Designing a minibinder against a MaoC-like domain-containing protein

The chemical problem at this site is a mixed surface: largely helical, with greasy and small side chains interspersed with charged ones. A binder has to cover the nonpolar parts without leaving polar groups short of partners. The target was a MaoC-like domain-containing protein, and the binder an 85-residue helical miniprotein. All structures and binding outcomes here were computed, not measured.

Target sequence: MTPTKPRPTTAHIVLDKTFSQADFDAFARLSGDDNPIHVDPDFAAGTRFAKTVAHGALLCSVLRGLVAQIRPAARQIRQDTQYPAPSPVGEPLRFEAETTGETPDGMVIALKVTRLGDGVVTCLGQTEVTA

Starting binder: GIEEKAEELAERIEEIGEEYEDDEEEIKERINELLEEAEKDPELREVVKALRYFVAKGWSPEILAGLLAAAAAQQAQFLARQALQ

The two are predicted to dock like this:
Amino acid sequence: MTPTKPRPTTAHIVLDKTFSQADFDAFARLSGDDNPIHVDPDFAAGTRFAKTVAHGALLCSVLRGLVAQIRPAARQIRQDTQYPAPSPVGEPLRFEAETTGETPDGMVIALKVTRLGDGVVTCLGQTEVTA
Amino acid sequence: GIEEKAEELAERIEEIGEEYEDDEEEIKERINELLEEAEKDPELREVVKALRYFVAKGWSPEILAGLLAAAAAQQAQFLARQALQ
């Protein structure tokens, strides 16, 4: 087998990351979603969030990167995520992906994002991926 | 479509990361070479421009691929809504 890294059968991958406004601006360009809540600090200052916040898709993009460490080249079969709180610019975040079960088609991986400053969960869910 | 092309680009990025997994400089150089070729396709030009920011910041190949997959699906959805205006 040429240079394929063995995948763990159980894993818990953790990544701490803090987004800058430039990160949000770049993702807005990449995704086409330039909603001012993500890219306009003056607009955001007038909202209950007070700061710009990450796209849900940006959080999912980072989480998918962790999933790929567990299952390289896996295809997403289904994903269910909720966003109970915002992920503001400059806030240190903890991203987690953890295997929680196997299915006939692949495996289930739990997904979570937490604000490190106050412990609030900003993304929670799971994904089912192929082997 | 742009979604299919972005998925192919993401797969190539992941392959680079797997092949050179401990050599961050080589990974970055190989991804930049890939992006130079990809930007010749007008459909990918803006995606490539935006992705270069994350490459320069040193985001891992796995995350770069995840950015592409999620963003391409969302961008296709956005373009479809523009056509309804």

The starting model met the target through helix 3, helix 4 and the loop between them. Each round mutated the parent sequence, meaning the best design so far. Mutations always refer to the binder.

Round 1. The predicted affinity conferred by E18H+W59Q trailed that of the parent sequence. The loop tryptophan had rested on target K17 and F19, whereas glutamine only hydrogen-bonded to K17. In helix 1, E18 had grazed target P72, and histidine found no steady partner. Lost aromatic packing was a plausible cause, though the two mutations were not separated.

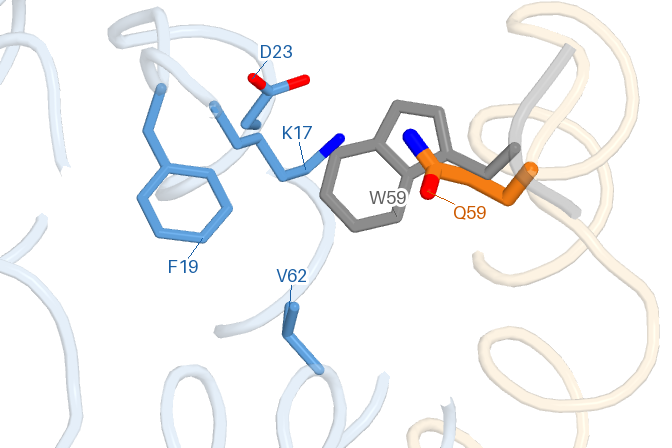
W59Q near target K17 and F19, with the old side chain gray, the new one orange and target residues blue. Only one of the repeated predictions is pictured each time, with dashes for its possible hydrogen bonds; only those that persist from model to model count as bonds in the text.

Round 2. With F54L+L67F applied, predicted binding was greatly reduced. F54 in helix 3 had covered target A26 and F27, but leucine only brushed D23. In helix 4, L67 had met target F27 and S61, while phenylalanine reached A26, F27, L30 and L58. Neither this relocated ring nor a new salt bridge from binder E46 to target R29 made the exchange pay.

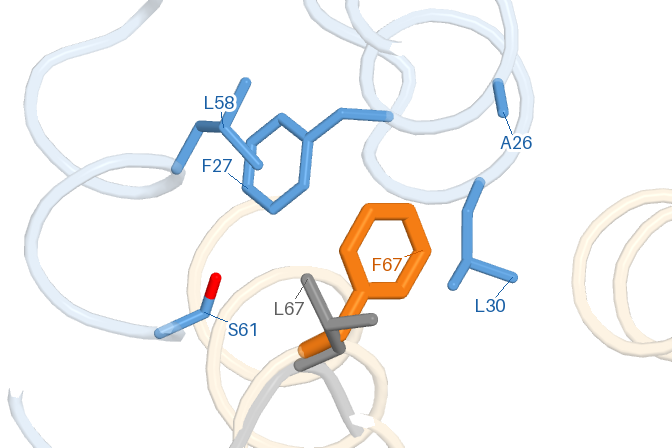
L67F among target A26, F27, L30, L58 and S61.

Round 3. For W59F+Q74D, the computed effect on binding was unfavorable. The smaller loop ring kept target K17 but lost F19. In helix 4, Q74 had hydrogen-bonded to target D33; aspartate still touched target S31 but put a negative charge beside D33, where repulsion was likely.

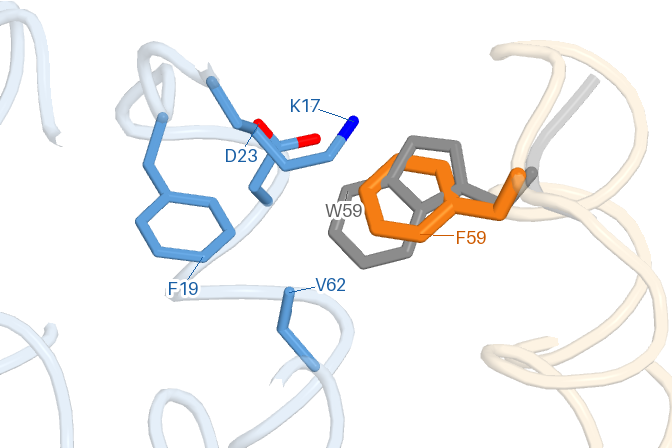
W59F with target K17, F19, D23 and V62.

Round 4. Once Q75R was introduced, the binder was predicted to bind about as before. This helix 4 position traded packing against target S31 for hydrogen bonding to the backbone of target R29 and L30. The trade was apparently even, and the parent sequence stayed.

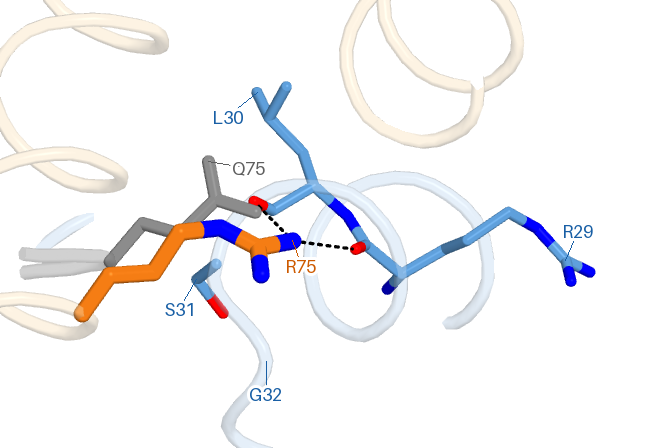
Q75R beside target R29, L30, S31 and G32.

Round 5. Bearing Y53I+W59F, the binder was predicted to bind far less strongly. Y53 in helix 3 had lain against target A22, D23 and A26, hydrogen-bonding to both the side chain and backbone of D23. Isoleucine, with no polar side-chain group, kept only A26. F59 retained target K17 and F19, so suspicion fell mainly on losing the tyrosine.

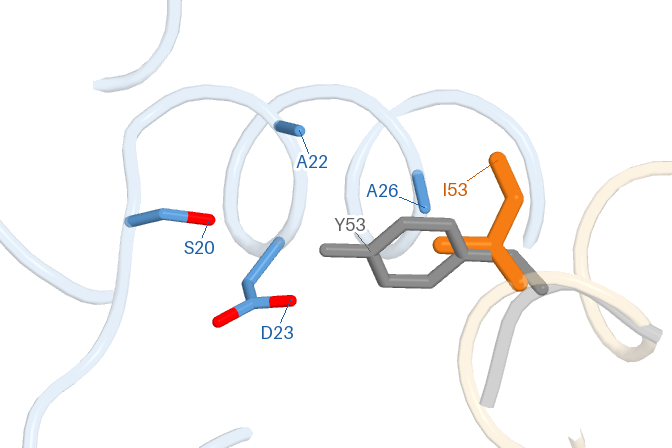
Y53I near target S20, A22, D23 and A26.

Round 6. The modelled affinity conferred by F78N roughly equaled that of the parent sequence. F78, late in helix 4, had only skimmed target G32, and asparagine made no lasting contact. A ring this peripheral seemed to contribute little, and the mutation was not kept.

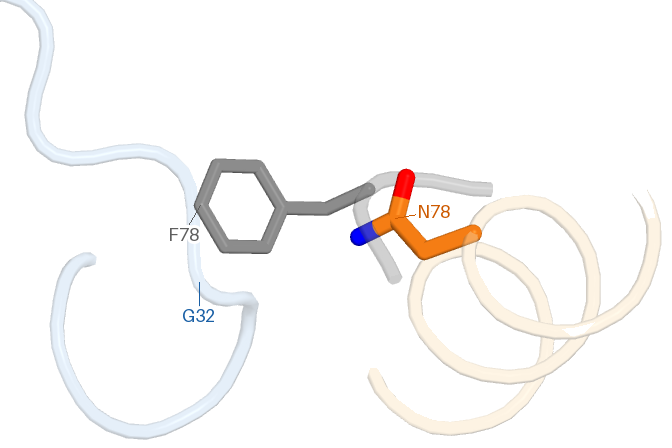
F78N beside target G32.

Round 7. With F54A applied, predicted binding fell sharply. Alanine could not reach target A26 and F27 as the ring had, and binder A50 also lost contact with target R29. This single mutation identified F54 as an anchor, probably because its broad face covered nonpolar surface that a methyl group left bare.

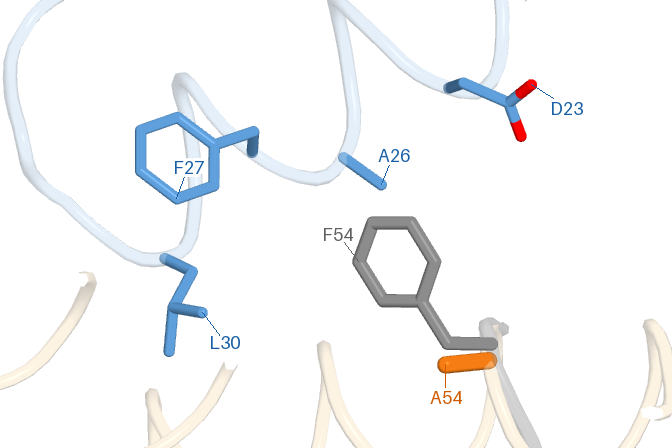
F54A with target D23, A26, F27 and L30.

Round 8. For E62T, the computed effect was neutral. Like glutamate, threonine at this early helix 4 position sat against target G65 and A68. It added a hydrogen bond to the G65 backbone, while binder A71 lost target S31. The negative charge looked dispensable, but the parent sequence was retained.

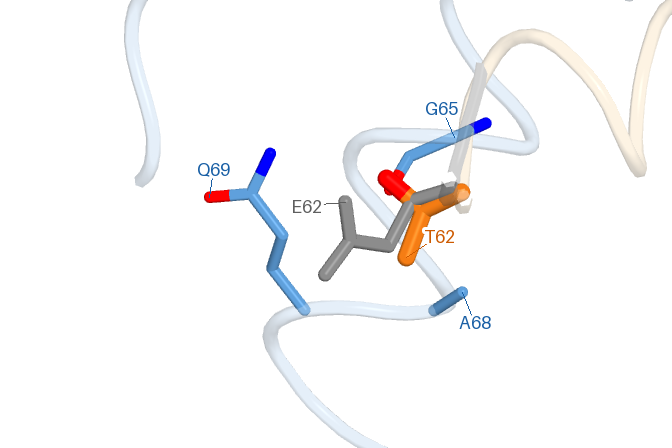
E62T near target G65, A68 and Q69.

Round 9. Once L51W+F54L was introduced, the binder was predicted to bind far more loosely. In the parent's helix 3, L51 had lightly touched target L30 and F54 had covered target A26 and F27. The variant could not be placed reliably, so its contacts were unknown. Removing the anchor ring may have sufficed, and the tryptophan could not be judged separately.

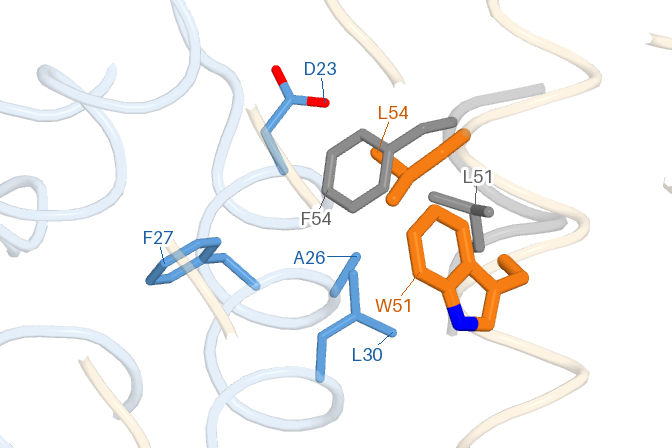
L51W+F54L with target D23, A26, F27 and L30.

Round 10. Bearing E62I, the binder was predicted to bind less strongly. Isoleucine met the same target G65 and A68, and binder A70 gained target A57, so the contacts did not explain the decline. Since threonine was tolerated, this position may prefer some polarity.

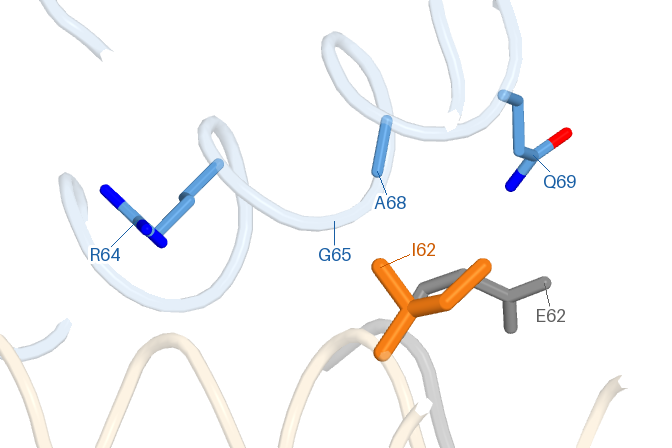
E62I near target R64, G65, A68 and Q69.

Round 11. The predicted affinity conferred by G66A+Q74I exceeded that of the parent sequence. Both mutations lay in helix 4. Glycine had scarcely reached target S61 and R64, whereas alanine's methyl settled against them; alanine also generally stabilizes helices. Isoleucine gave up the hydrogen bond to target D33, kept S31 and added F27. Closer nonpolar packing probably helped, though neither mutation could take sole credit. This variant became the parent sequence.

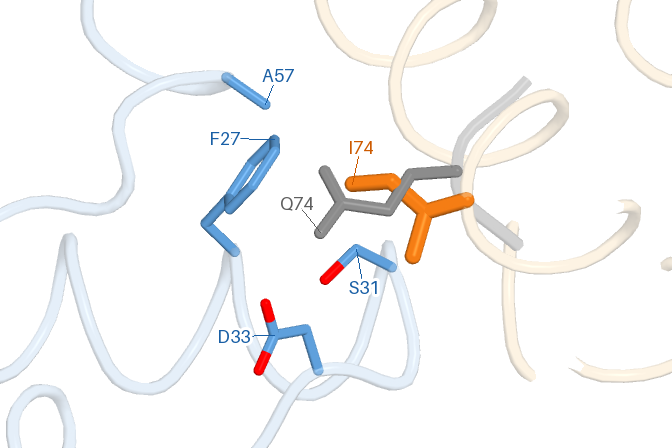
Q74I among target F27, S31, D33 and A57.

Round 12. With E62S+I63L applied, predicted binding was reduced. Serine kept target G65 but lost A68. Next to it in helix 4, leucine retained isoleucine's contact with target V62 and added G65, while binder W59 shifted from target L58 to V62. Serine may have been too short, or the change in branching may have disturbed the fit.

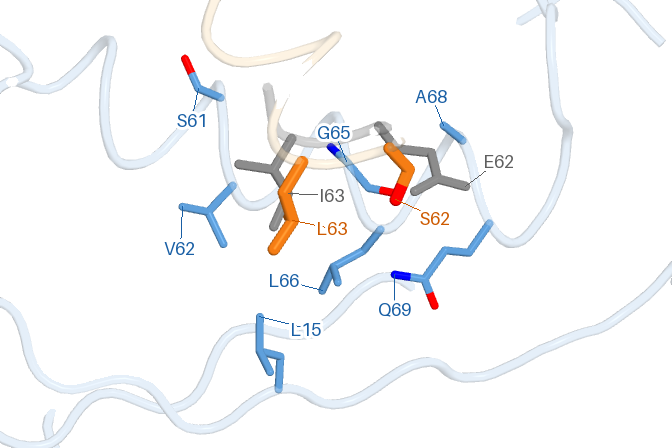
E62S+I63L with target residues including V62, G65 and A68.

Round 13. For W59Q+A66R, the computed effect was strongly unfavorable. Glutamine surrendered the tryptophan's packing on target K17, F19 and L58, keeping only a glancing contact with K17. R66 still met target S61 and R64 and made a backbone hydrogen bond to S61, but brought a bulky cation near R64. Either change could have hurt, despite a new salt bridge from binder K57 to target D23.

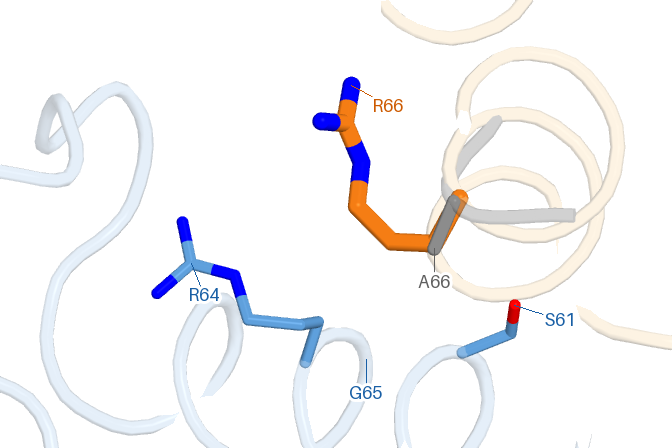
A66R beside target S61, R64 and G65.

Round 14. Once E62S+I63K was introduced, the binder was predicted to bind more loosely. Serine lost target G65 and only skirted R64 and A68. Lysine lay against target V62 and G65, bringing a charge to a spot isoleucine had kept nonpolar. Serine was common to this round and round 12, so position 63 could not be blamed with confidence.

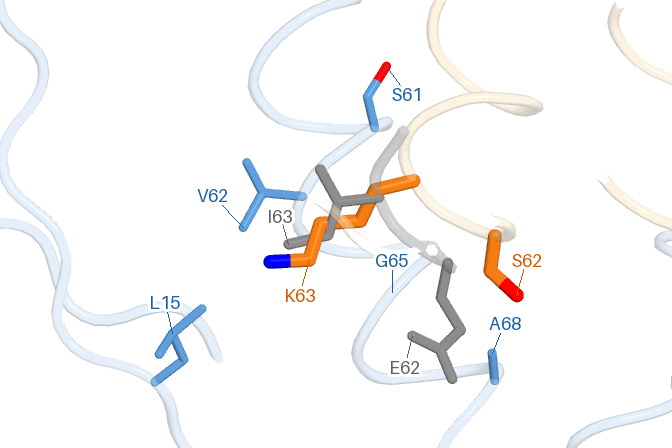
E62S+I63K with target L15, S61, V62, G65 and A68.

Round 15. Bearing F54R+I74E, the binder was predicted to bind far less strongly. F54 had covered target A26 and F27, and I74 had met target F27 and S31. No trustworthy binding arrangement emerged for the variant. Presumably, charges suited this largely nonpolar patch poorly.

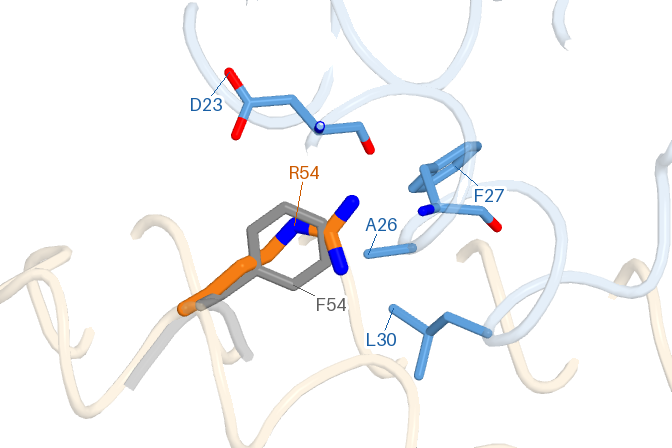
F54R, laid onto the earlier design's pose, with target D23, A26, F27 and L30.

Round 16. The modelled affinity conferred by A70I exceeded that of the parent sequence. This helix 4 alanine had only grazed target F27, A57 and S61, while isoleucine packed against C60, S61 and R64. Binder E62 gained target Q69, although binder I74 lost target F27. The larger side chain likely filled underused space, and it was carried forward.

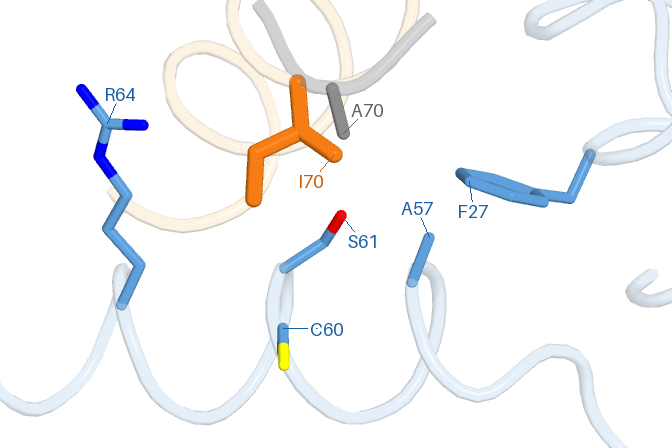
A70I among target F27, A57, C60, S61 and R64.

Round 17. With W59F applied, predicted binding was maintained. Phenylalanine kept target K17 but let go of F19 and L58, and binder V47 lost target L30. A smaller ring apparently sufficed in this background, which suggested that the accompanying mutations drove the declines in rounds 3 and 5. The parent kept its tryptophan.

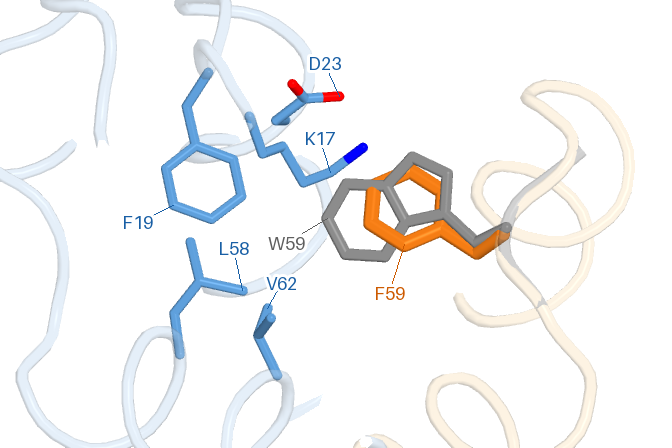
W59F with target K17, F19, D23, L58 and V62.

Round 18. For E14F, the computed effect was neutral. In helix 1, glutamate had lightly brushed target A68 and A73, while phenylalanine leaned on target P72. That contact was perhaps too peripheral to matter, and the mutation was not kept.

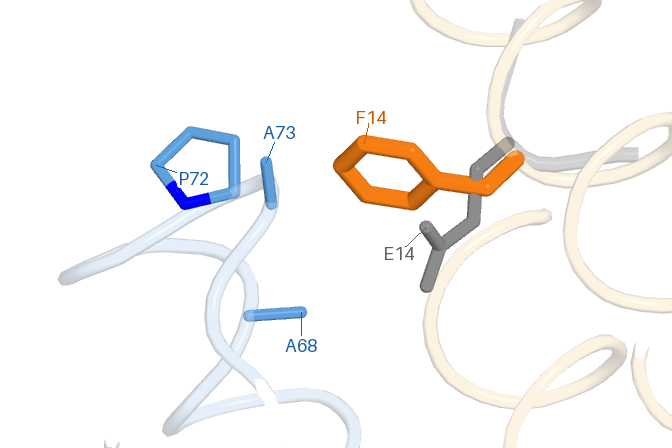
E14F near target A68, P72 and A73.

The best design came from round 16 and carried G66A+A70I+Q74I. Its predicted binding was far better than that of the starting binder, with a confidently modelled interface.

Final binder: GIEEKAEELAERIEEIGEEYEDDEEEIKERINELLEEAEKDPELREVVKALRYFVAKGWSPEILAALLAIAAAIQAQFLARQALQ

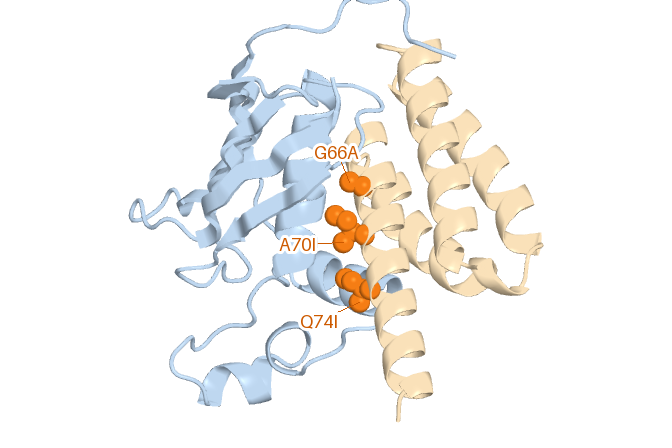
The final complex, with the target pale blue, the binder pale orange and side chains that differ from the start as orange spheres.

So what did this target want? In helix 3, the predictions favored phenylalanine at binder position 54, over target A26 and F27. They also pointed, less directly, to tyrosine at 53, which combined packing with hydrogen bonds to target D23. Loop position 59 did well with an aromatic side chain against target K17, either tryptophan or phenylalanine.

Along helix 4, the predictions favored nonpolar side chains sized to the space: isoleucine at 70 against target C60, S61 and R64, and, as a pair, alanine at 66 with isoleucine at 74. Binder I63 on target V62 and L67 on target F27 and S61 remained in place, though neither was mutated alone. Position 62 accepted glutamate or threonine better than isoleucine.

The predictions argued against shrinking F54 and, from paired mutations only, against glutamine at 59, serine at 62, and charges at 54, 63, 66 or 74, notably an acid beside target D33. The mutations tried at outlying positions 14, 75 and 78 made little predicted difference.